# Editing a nanobody against diaminopimelate epimerase

Target, diaminopimelate epimerase from Spirochaetota: MGNLMMKFKVEEIHLASRIGSGTLDVLGTPALIGFMEKTASSYAKTLVSQEKTTVGTKIEMEHLKPSKLDDEIEIEIFPENINDKTMFFKITAYCHSEIVGKASHTRAVIDILKFKEKNNLF

Starting nanobody, numbered sequentially rather than by an antibody scheme: DVQLVESGGGLVQPGGSLRLSCAASGRNFSTLIIGWFRQAPGKAREFVVAIAGLGKTYDAVSLEGRFTISRDNAKNTVYLQINSLRPEDTAVYYCASLRYIGDDSLYKPENYGYWGQGTLVTVSS

Structure prediction before any mutation:
């Protein structure tokens, strides 16, 4: 374990019943993916110059165990093949010291202004 | 887990220079964010400078660029070049590896999870 992490609290807005991704009051899979991407994105931002950022291009995630309102989720990232064009991550999520999710994730490095112009985001 | 060992501290005269080394062990050195902190007697640990895996650096504004960080991924080592040394630079210098990511997290010692034992720099007055 020598990898970077971020902690999240499960709040009502993260529950499957609130997102609409399921009917139960458990952490929704889309919210867990959101925690994973936030962690990877935050790390990736530390690597690139101010005129650049990263955008997610792929995520494949297995949601292995449920978590409840007020649980603490720890996201651990394992950066791999990091360069100035792409970044790859293995990601593990923990709750109460147990693995609750695993993912692989890819991000592309982009120039912010060029991306906004190309996609009409002004 | 990461193990970090500092070296290169010593006694220098004002205006002199030193290069500190931080040797890292463990996998994936090139992906680590390594910071240098210092602690003068009776004071809190103070952020000096950090370097990310692709070479981007983060400096403490108050140190006015006298501290330059670099990394050699082939040797799993980070270097801190300290120039124009002043008596106020006397401190134990620590290298550390970031553990908790967040806004401005790299500037705060509580977000570093792996620390070296420190190397003493003394600037004679």
């Amino acid at each position: 374990m020598g990898n970077l992490m971020m902690k999240f609290k499960v709040e009502e807005i993260h529950l499957a019943s609130r997102i609409g991704s399921g009917t139960l009051d458990v952490l929704g899979t889309p919210a867990l993916i959101g925690f994973m991407e936030k962690t990877a994105s935050s790390y990736a931002k530390t690597l690139v110059s101010q005129e650049k950022t990263t955008v997610g291009t792929k995520i494949e995630m297995e949601h292995l165990k449920p978590s409840k309102l007020d649980d603490e989720i720890e996201i651990e990232i394992f950066p791999e093949n990091i360069n100035d064009k792409t970044m790859f991550f293995k990601i593990t999520a923990y709750c109460h010291s147990e693995i609750v999710g695993k993912a692989s994730h890819t991000r592309a490095v982009i120039d912010i202004l060029k991306f906004k112009e190309k996609n009409n985001l002004f | 887990d990461v193990q970090l060992v500092e070296s290169g501290g010593g006694l220098v005269q004002p205006g002199g220079s030193l290069r500190l080394s931080c040797a890292a062990s463990g996998r994936n050195f090139s992906t680590l964010i390594i910071g240098w902190f210092r602690q003068a007697p009776g004071k809190a640990r103070e952020f000096v400078v950090a370097i990310a895996g692709l070479g981007k650096t983060y400096d403490a504004v108050s140190l006015e660029g006298r501290f330059t960080i670099s990394r050699d991924n082939a040797k799993n080592t980070v270097y801190l070049q300290i120039n124009s040394l002043r008596p106020e630079d006397t401190a134990v210098y620590y290298c550390a590896s970031l553990r908790y990511i967040g806004d401005d997290s790299l500037y705060k010692p509580e977000n570093y999870g792996y620390w070296g034992q420190g190397t003493l720099v003394t600037v004679s007055s």

Every structure and binding outcome described here was predicted by computation, and none was measured.

## I33H, R99M and I101W

With I33H, R99M and I101W, predicted binding deteriorated sharply relative to the template (the best design so far, initially the starting nanobody). In the template, Ile33 of CDR1 lay against the target's helical Tyr43 and Thr46. In CDR3, Arg99 and Ile101 formed backbone hydrogen bonds with target Met5, and Ile101 nestled among target Leu4, Met6, Ser42, Tyr43 and Ile77. The variant could not be placed reliably. Tryptophan may have overfilled that niche, but no edit was isolated.

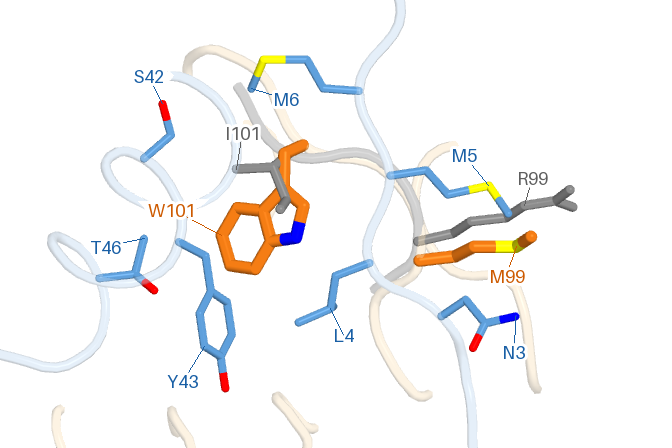
I101W and R99M near target Met5, Ser42 and Tyr43, with old side chains gray, new ones orange and target residues blue. Here and below, any dashes link polar atoms that lie close in one sampled model; the text goes by what most predictions agree on, which may be fewer bonds.

## R99L

R99L was essentially binding-neutral in the prediction. Leucine kept both the backbone hydrogen bond and the packing that arginine had made with target Met5, suggesting that this contact did not need a positive charge. The edit was not carried forward.

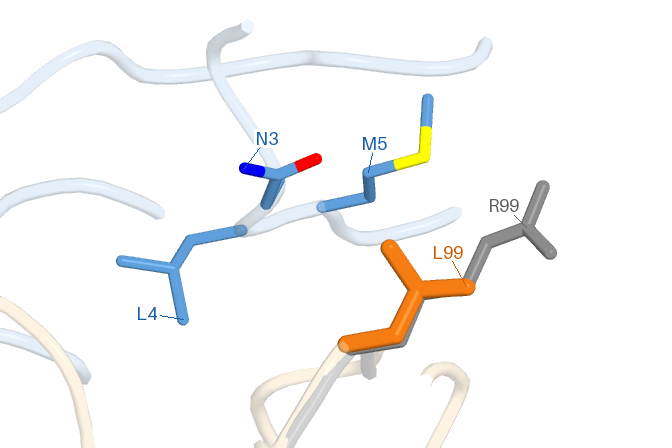
R99L beside target Asn3, Leu4 and Met5.

## I101T

Relative to the template, I101T made the modelled interaction neither appreciably stronger nor weaker. Threonine gave up isoleucine's packing but kept the backbone bond to target Met5, and both it and the neighbouring Gly102 backbone hydrogen-bonded to target Ser42. Polar contacts apparently compensated for hydrophobic ones. The template was retained.

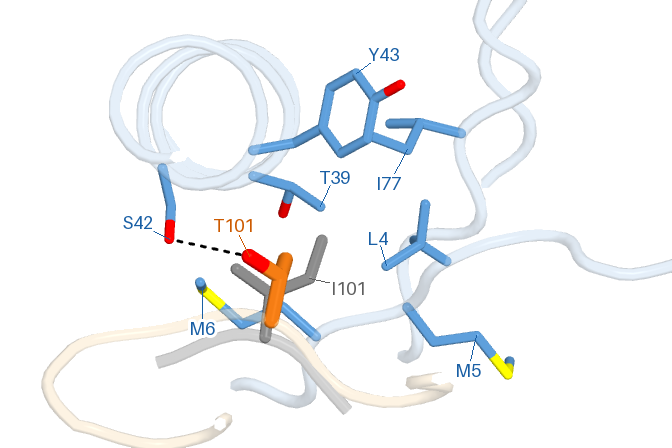
I101T among target Leu4, Met5, Met6, Ser42 and Tyr43.

## Y58K

The Y58K form was predicted to grip the target less tightly and was set aside. Tyr58 in CDR2 had hydrogen-bonded to the backbone of target Thr46, whereas lysine found no lasting partner. Binder Lys56 also lost its bond to the backbone of target Val48, and binder Leu54 its contact with target Asn83, so the cost may have reflected a wider loosening of CDR2.

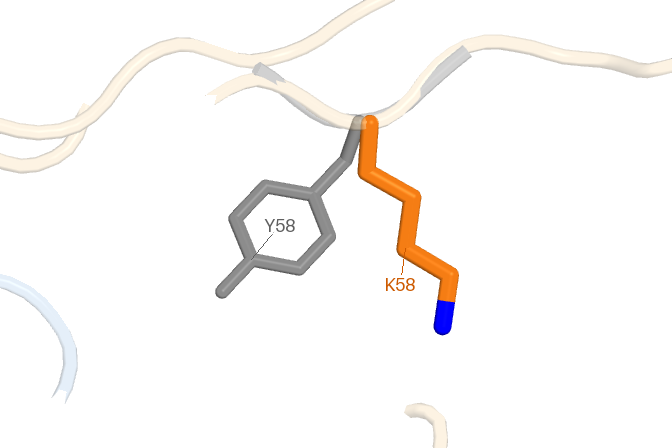
Y58K, with the old binder laid onto the new pose and no target residue near enough to draw.

## A52T

When the binder carried A52T, its computed affinity held roughly steady. Threonine rested against target Leu47 as alanine had, although binder Ile33 lost contact with target Thr46. This CDR2 position seemed to accept a slightly larger side chain without profiting from it, and alanine stayed.

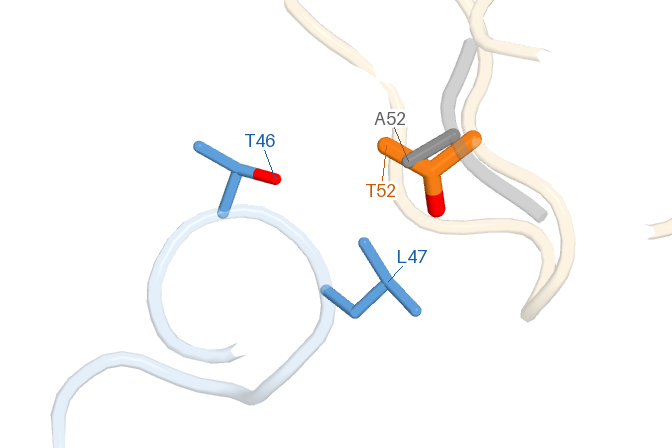
A52T beside target Thr46 and Leu47.

## R99Y

With R99Y, predicted binding remained about that of the template. Tyrosine preserved the backbone bond and packing with target Met5 and also reached target Asn3. As with leucine, the main chain appeared to matter more than the side chain. The template was unchanged.

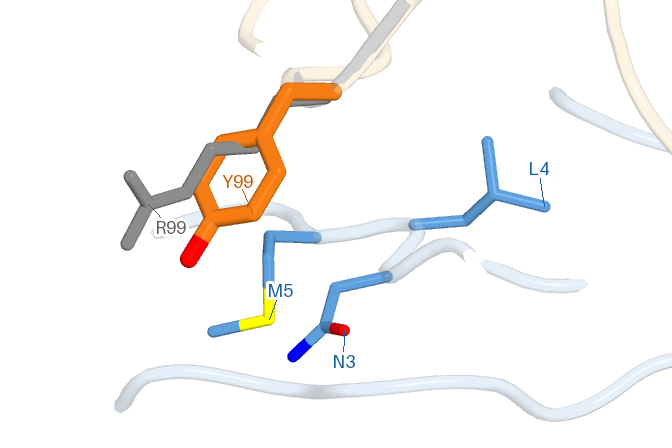
R99Y alongside target Asn3, Leu4 and Met5.

## T31F

T31F was computed to be about neutral for binding and was not adopted. Phenylalanine kept this CDR1 position's backbone hydrogen bond to target Tyr43 and extended its packing from target Pro79 to Glu80 and Ile82. However, binder Ile101 lost contact with target Leu4 and Tyr43, so gains and losses may have cancelled.

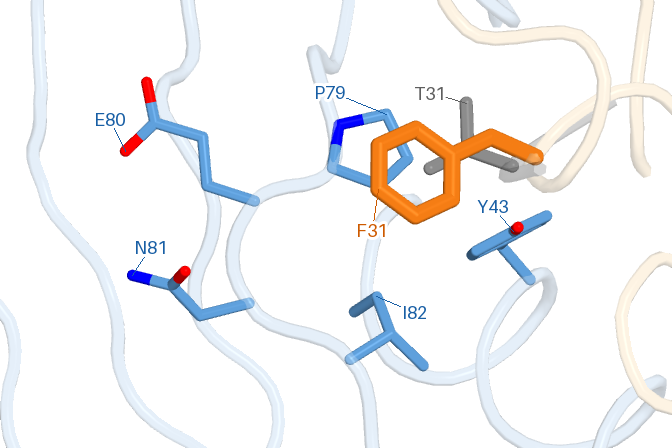
T31F near target Tyr43, Pro79, Glu80 and Ile82.

## I33Y, L98I and Y114W

Relative to the template, I33Y, L98I and Y114W made the predicted interaction far weaker and were discarded. The original residues had touched the target's helix (Tyr43 and Thr46), Leu4 and Gly2, respectively. No dependable arrangement emerged for the variant. The larger rings at binder positions 33 and 114 may have caused crowding, but the individual effects remained unknown.

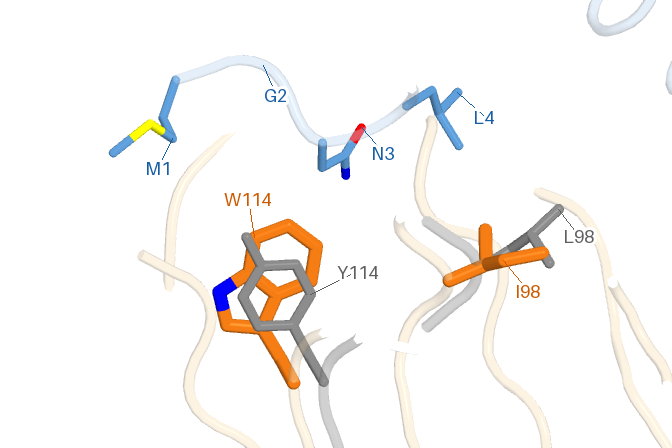
Y114W and L98I near target Met1, Gly2, Asn3 and Leu4.

## L98W, R99L and Y100D

The form bearing L98W, R99L and Y100D was modelled as holding the target much less tightly and was dropped. Binder residue 98 switched from target Leu4 to Thr46, while Asp100 kept tyrosine's contact with target Met5 but lost that with Lys7. Binder Ile101 also left target Ser42 and Ile77. Because R99L alone had been neutral, the other two edits were the likelier causes.

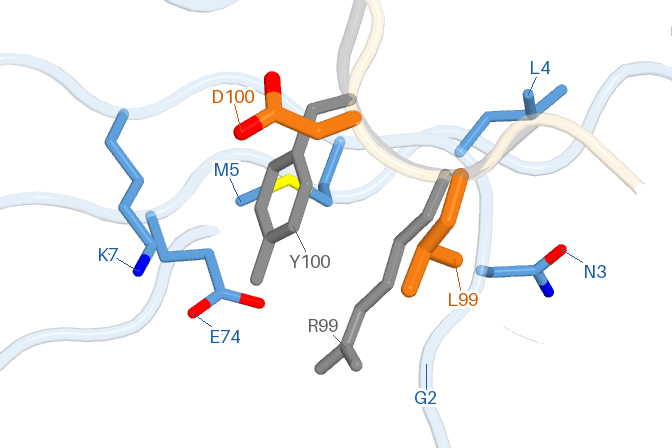
R99L and Y100D near target Asn3, Met5 and Lys7.

## L54R

When the binder carried L54R, its predicted affinity rose, and this variant became the template. Leu54 in CDR2 had lain against target Leu47, Ile82 and Asn83. Arginine kept the Leu47 contact and formed a salt bridge with Asp84 in a target loop. Its aliphatic stem and charged tip plausibly suited a hydrophobic patch bordered by an acid. Binder Tyr58 lost its bond to target Thr46, suggesting that this bond was dispensable.

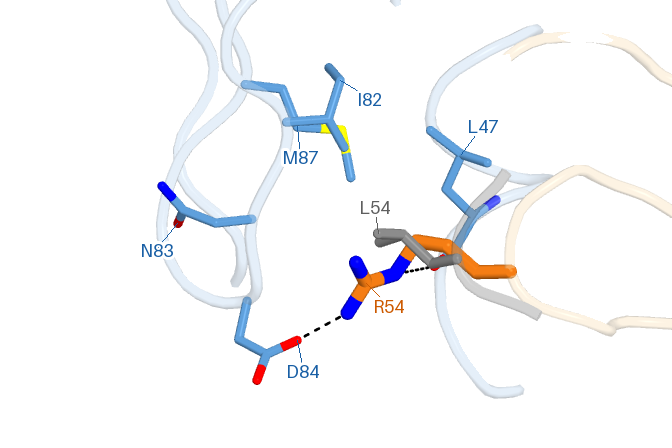
L54R among target Leu47, Ile82, Asn83 and Asp84.

## A52V, R99K and Y114F

With A52V, R99K and Y114F, computed binding deteriorated greatly, and the new template stood. Val52 and Lys99 preserved the existing contacts with target Thr46 and Met5, respectively. Tyr114 had rested on target Gly2, whereas phenylalanine only grazed Met1 and Gly2, and binder Leu32 lost Gly2 too. These modest changes did not readily explain so large a loss.

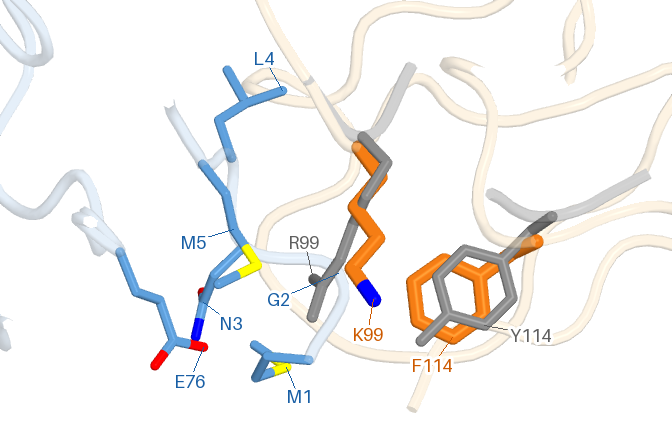
R99K and Y114F near target Met1, Gly2 and Met5.

## G102S

G102S was a loss for predicted binding and was not kept. Glycine and serine alike only brushed target Met6, while binder Thr31 lost contact with target Pro79. The local contacts offered no explanation, although glycine may have permitted a CDR3 backbone shape that serine disfavored.

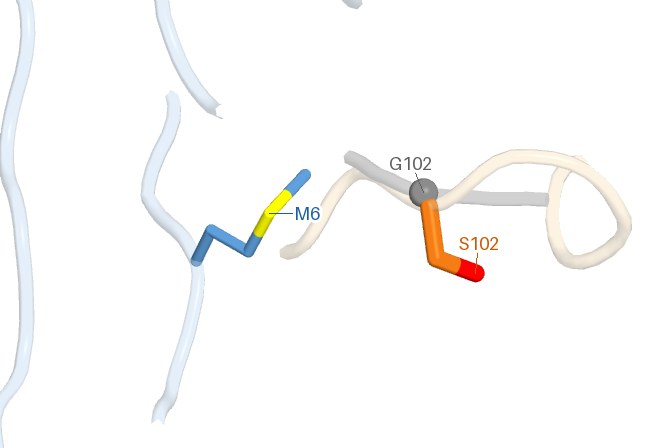
G102S beside target Met6.

## Y100K

Relative to the template, Y100K made the modelled interaction weaker, so tyrosine stayed. Its ring had spanned Met5 and Lys7 on the target's strand, whereas lysine touched only Met5. Aspartate had lost the same contact earlier, suggesting that the missing ring mattered beyond any repulsion between lysines. A new salt bridge from binder Arg99 to target Glu74 did not compensate.

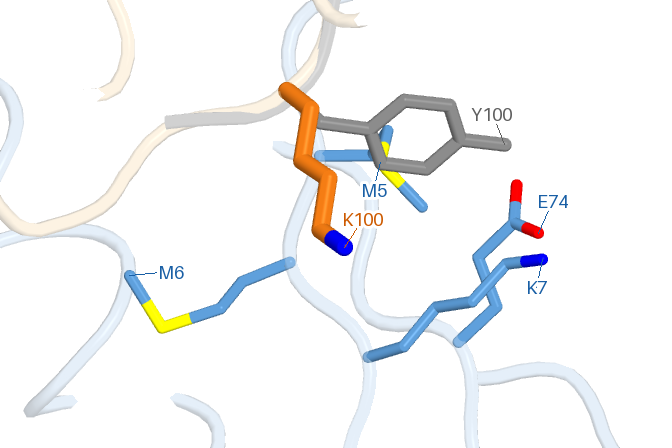
Y100K near target Met5, Lys7 and Glu74.

## G53A, R99Q and I101V

The form bearing G53A, R99Q and I101V was predicted to grip the target more tightly and became the template, with L54R retained. Gln99 kept arginine's contacts with target Met5 and added a hydrogen bond to the backbone of target Gly2. Val101 preserved its own backbone bond to Met5 and leaned on target Leu4 instead of Ser42. Ala53, like glycine, only skimmed the target's helix. Glutamine's added bond was a plausible contributor, but the edits were not separated.

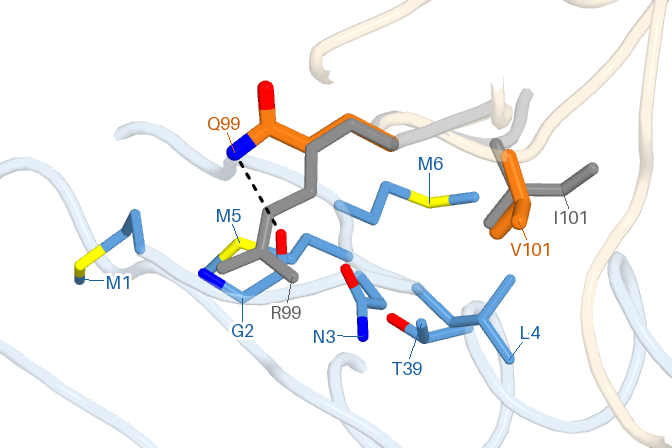
I101V and R99Q near target Gly2, Leu4 and Met5.

## L98Y, Y100M and D103G

When the binder carried L98Y, Y100M and D103G, its expected affinity fell steeply, and the edits were dropped. In the template, Leu98 only grazed target Asn3 and Leu4, Asp103 had no stable contact, and Tyr100 covered target Met5 and Lys7. The variant yielded no trustworthy complex. Losing the ring at position 100 fitted earlier results, though the other edits might have reshaped CDR3.

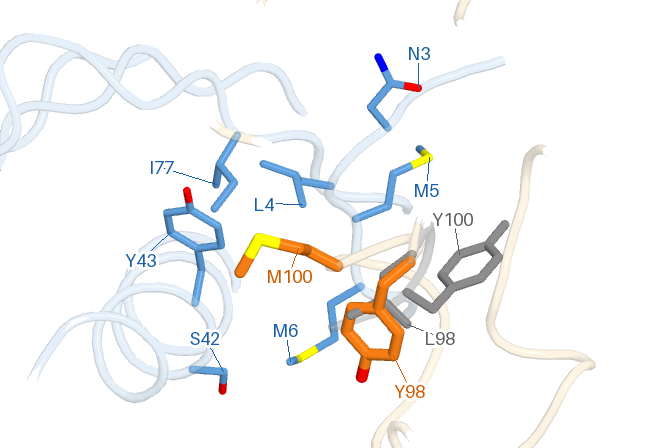
Y100M and L98Y, with the variant laid onto the earlier design's pose, near target Leu4, Met5 and Tyr43.

## L32R

With L32R, predicted binding deteriorated, and the template was kept. Leu32 in CDR1 had touched target Asn3. Arginine retained that contact, reached target Met1 and hydrogen-bonded to the backbone of target Gly2. The contacts therefore did not explain the loss, although partly burying a charge may have been costly.

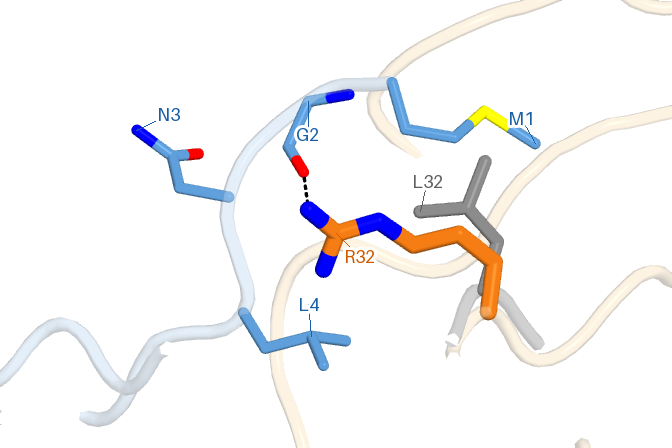
L32R beside target Met1, Gly2 and Asn3.

## L32N, I33V and R54K

Together, L32N, I33V and R54K were a large loss for computed binding and were not adopted. Asn32 touched target Met1 instead of Asn3, and the shorter Val33 lost target Tyr43 and Thr46. Lys54 engaged target Ile82, giving up arginine's Asp84 salt bridge and its packing with Leu47 and Asn83. Even conservative edits thus appeared to remove useful contacts, though their shares of the loss were unresolved.

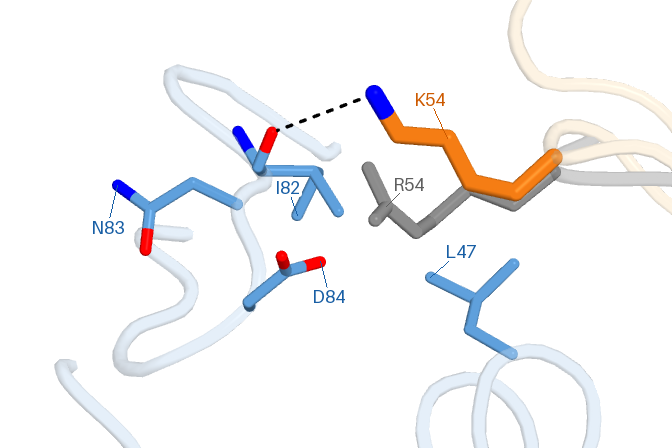
R54K near target Leu47, Ile82, Asn83 and Asp84.

## The design with G53A, L54R, R99Q and I101V

The best design overall carried these four edits and was predicted to bind better than the starting nanobody, with a confidently modelled interface.

Final sequence: DVQLVESGGGLVQPGGSLRLSCAASGRNFSTLIIGWFRQAPGKAREFVVAIAARGKTYDAVSLEGRFTISRDNAKNTVYLQINSLRPEDTAVYYCASLQYVGDDSLYKPENYGYWGQGTLVTVSS

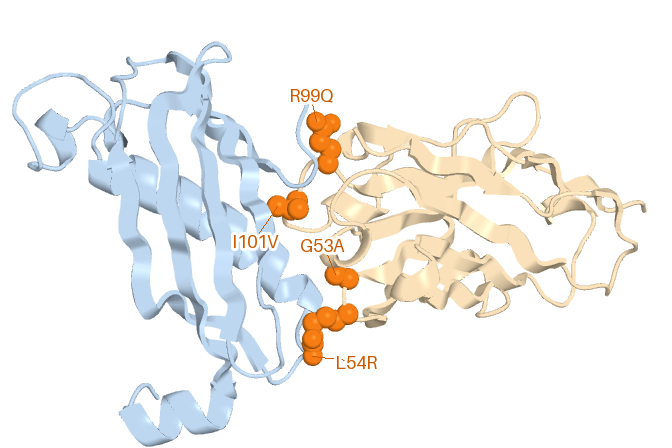
The whole final complex, with the target pale blue, the binder pale orange and the side chains changed by G53A, L54R, R99Q and I101V as orange spheres.

The predictions favored a binder whose CDR3 paired with the target's N-terminal strand, through backbone bonds from positions 99 and 101 to target Met5. Position 99 tolerated varied side chains, with glutamine also reaching target Gly2. Position 101 accepted the β-branched isoleucine, threonine and valine, and position 100 did best with tyrosine across target Met5 and Lys7. Binder Leu32 and Tyr114 met the target's N-terminus.

Along the target's helix, the favored design used the backbone of binder Thr31 and the hydrophobic Ile33 at Tyr43, with Ile33 and the small Ala52 at Thr46. Binder position 54 preferred arginine, spanning target Leu47 and Asp84, and the unedited binder Arg27 formed a salt bridge with target Glu76.

The predictions disfavored lysine at binder positions 58 and 100, arginine at 32 and serine at 102. Every variant that altered binder Ile33, Leu98 or Tyr114 fared far worse, as did the one with tryptophan at 101, but these edits came only in combinations, so the case for avoiding each was less certain.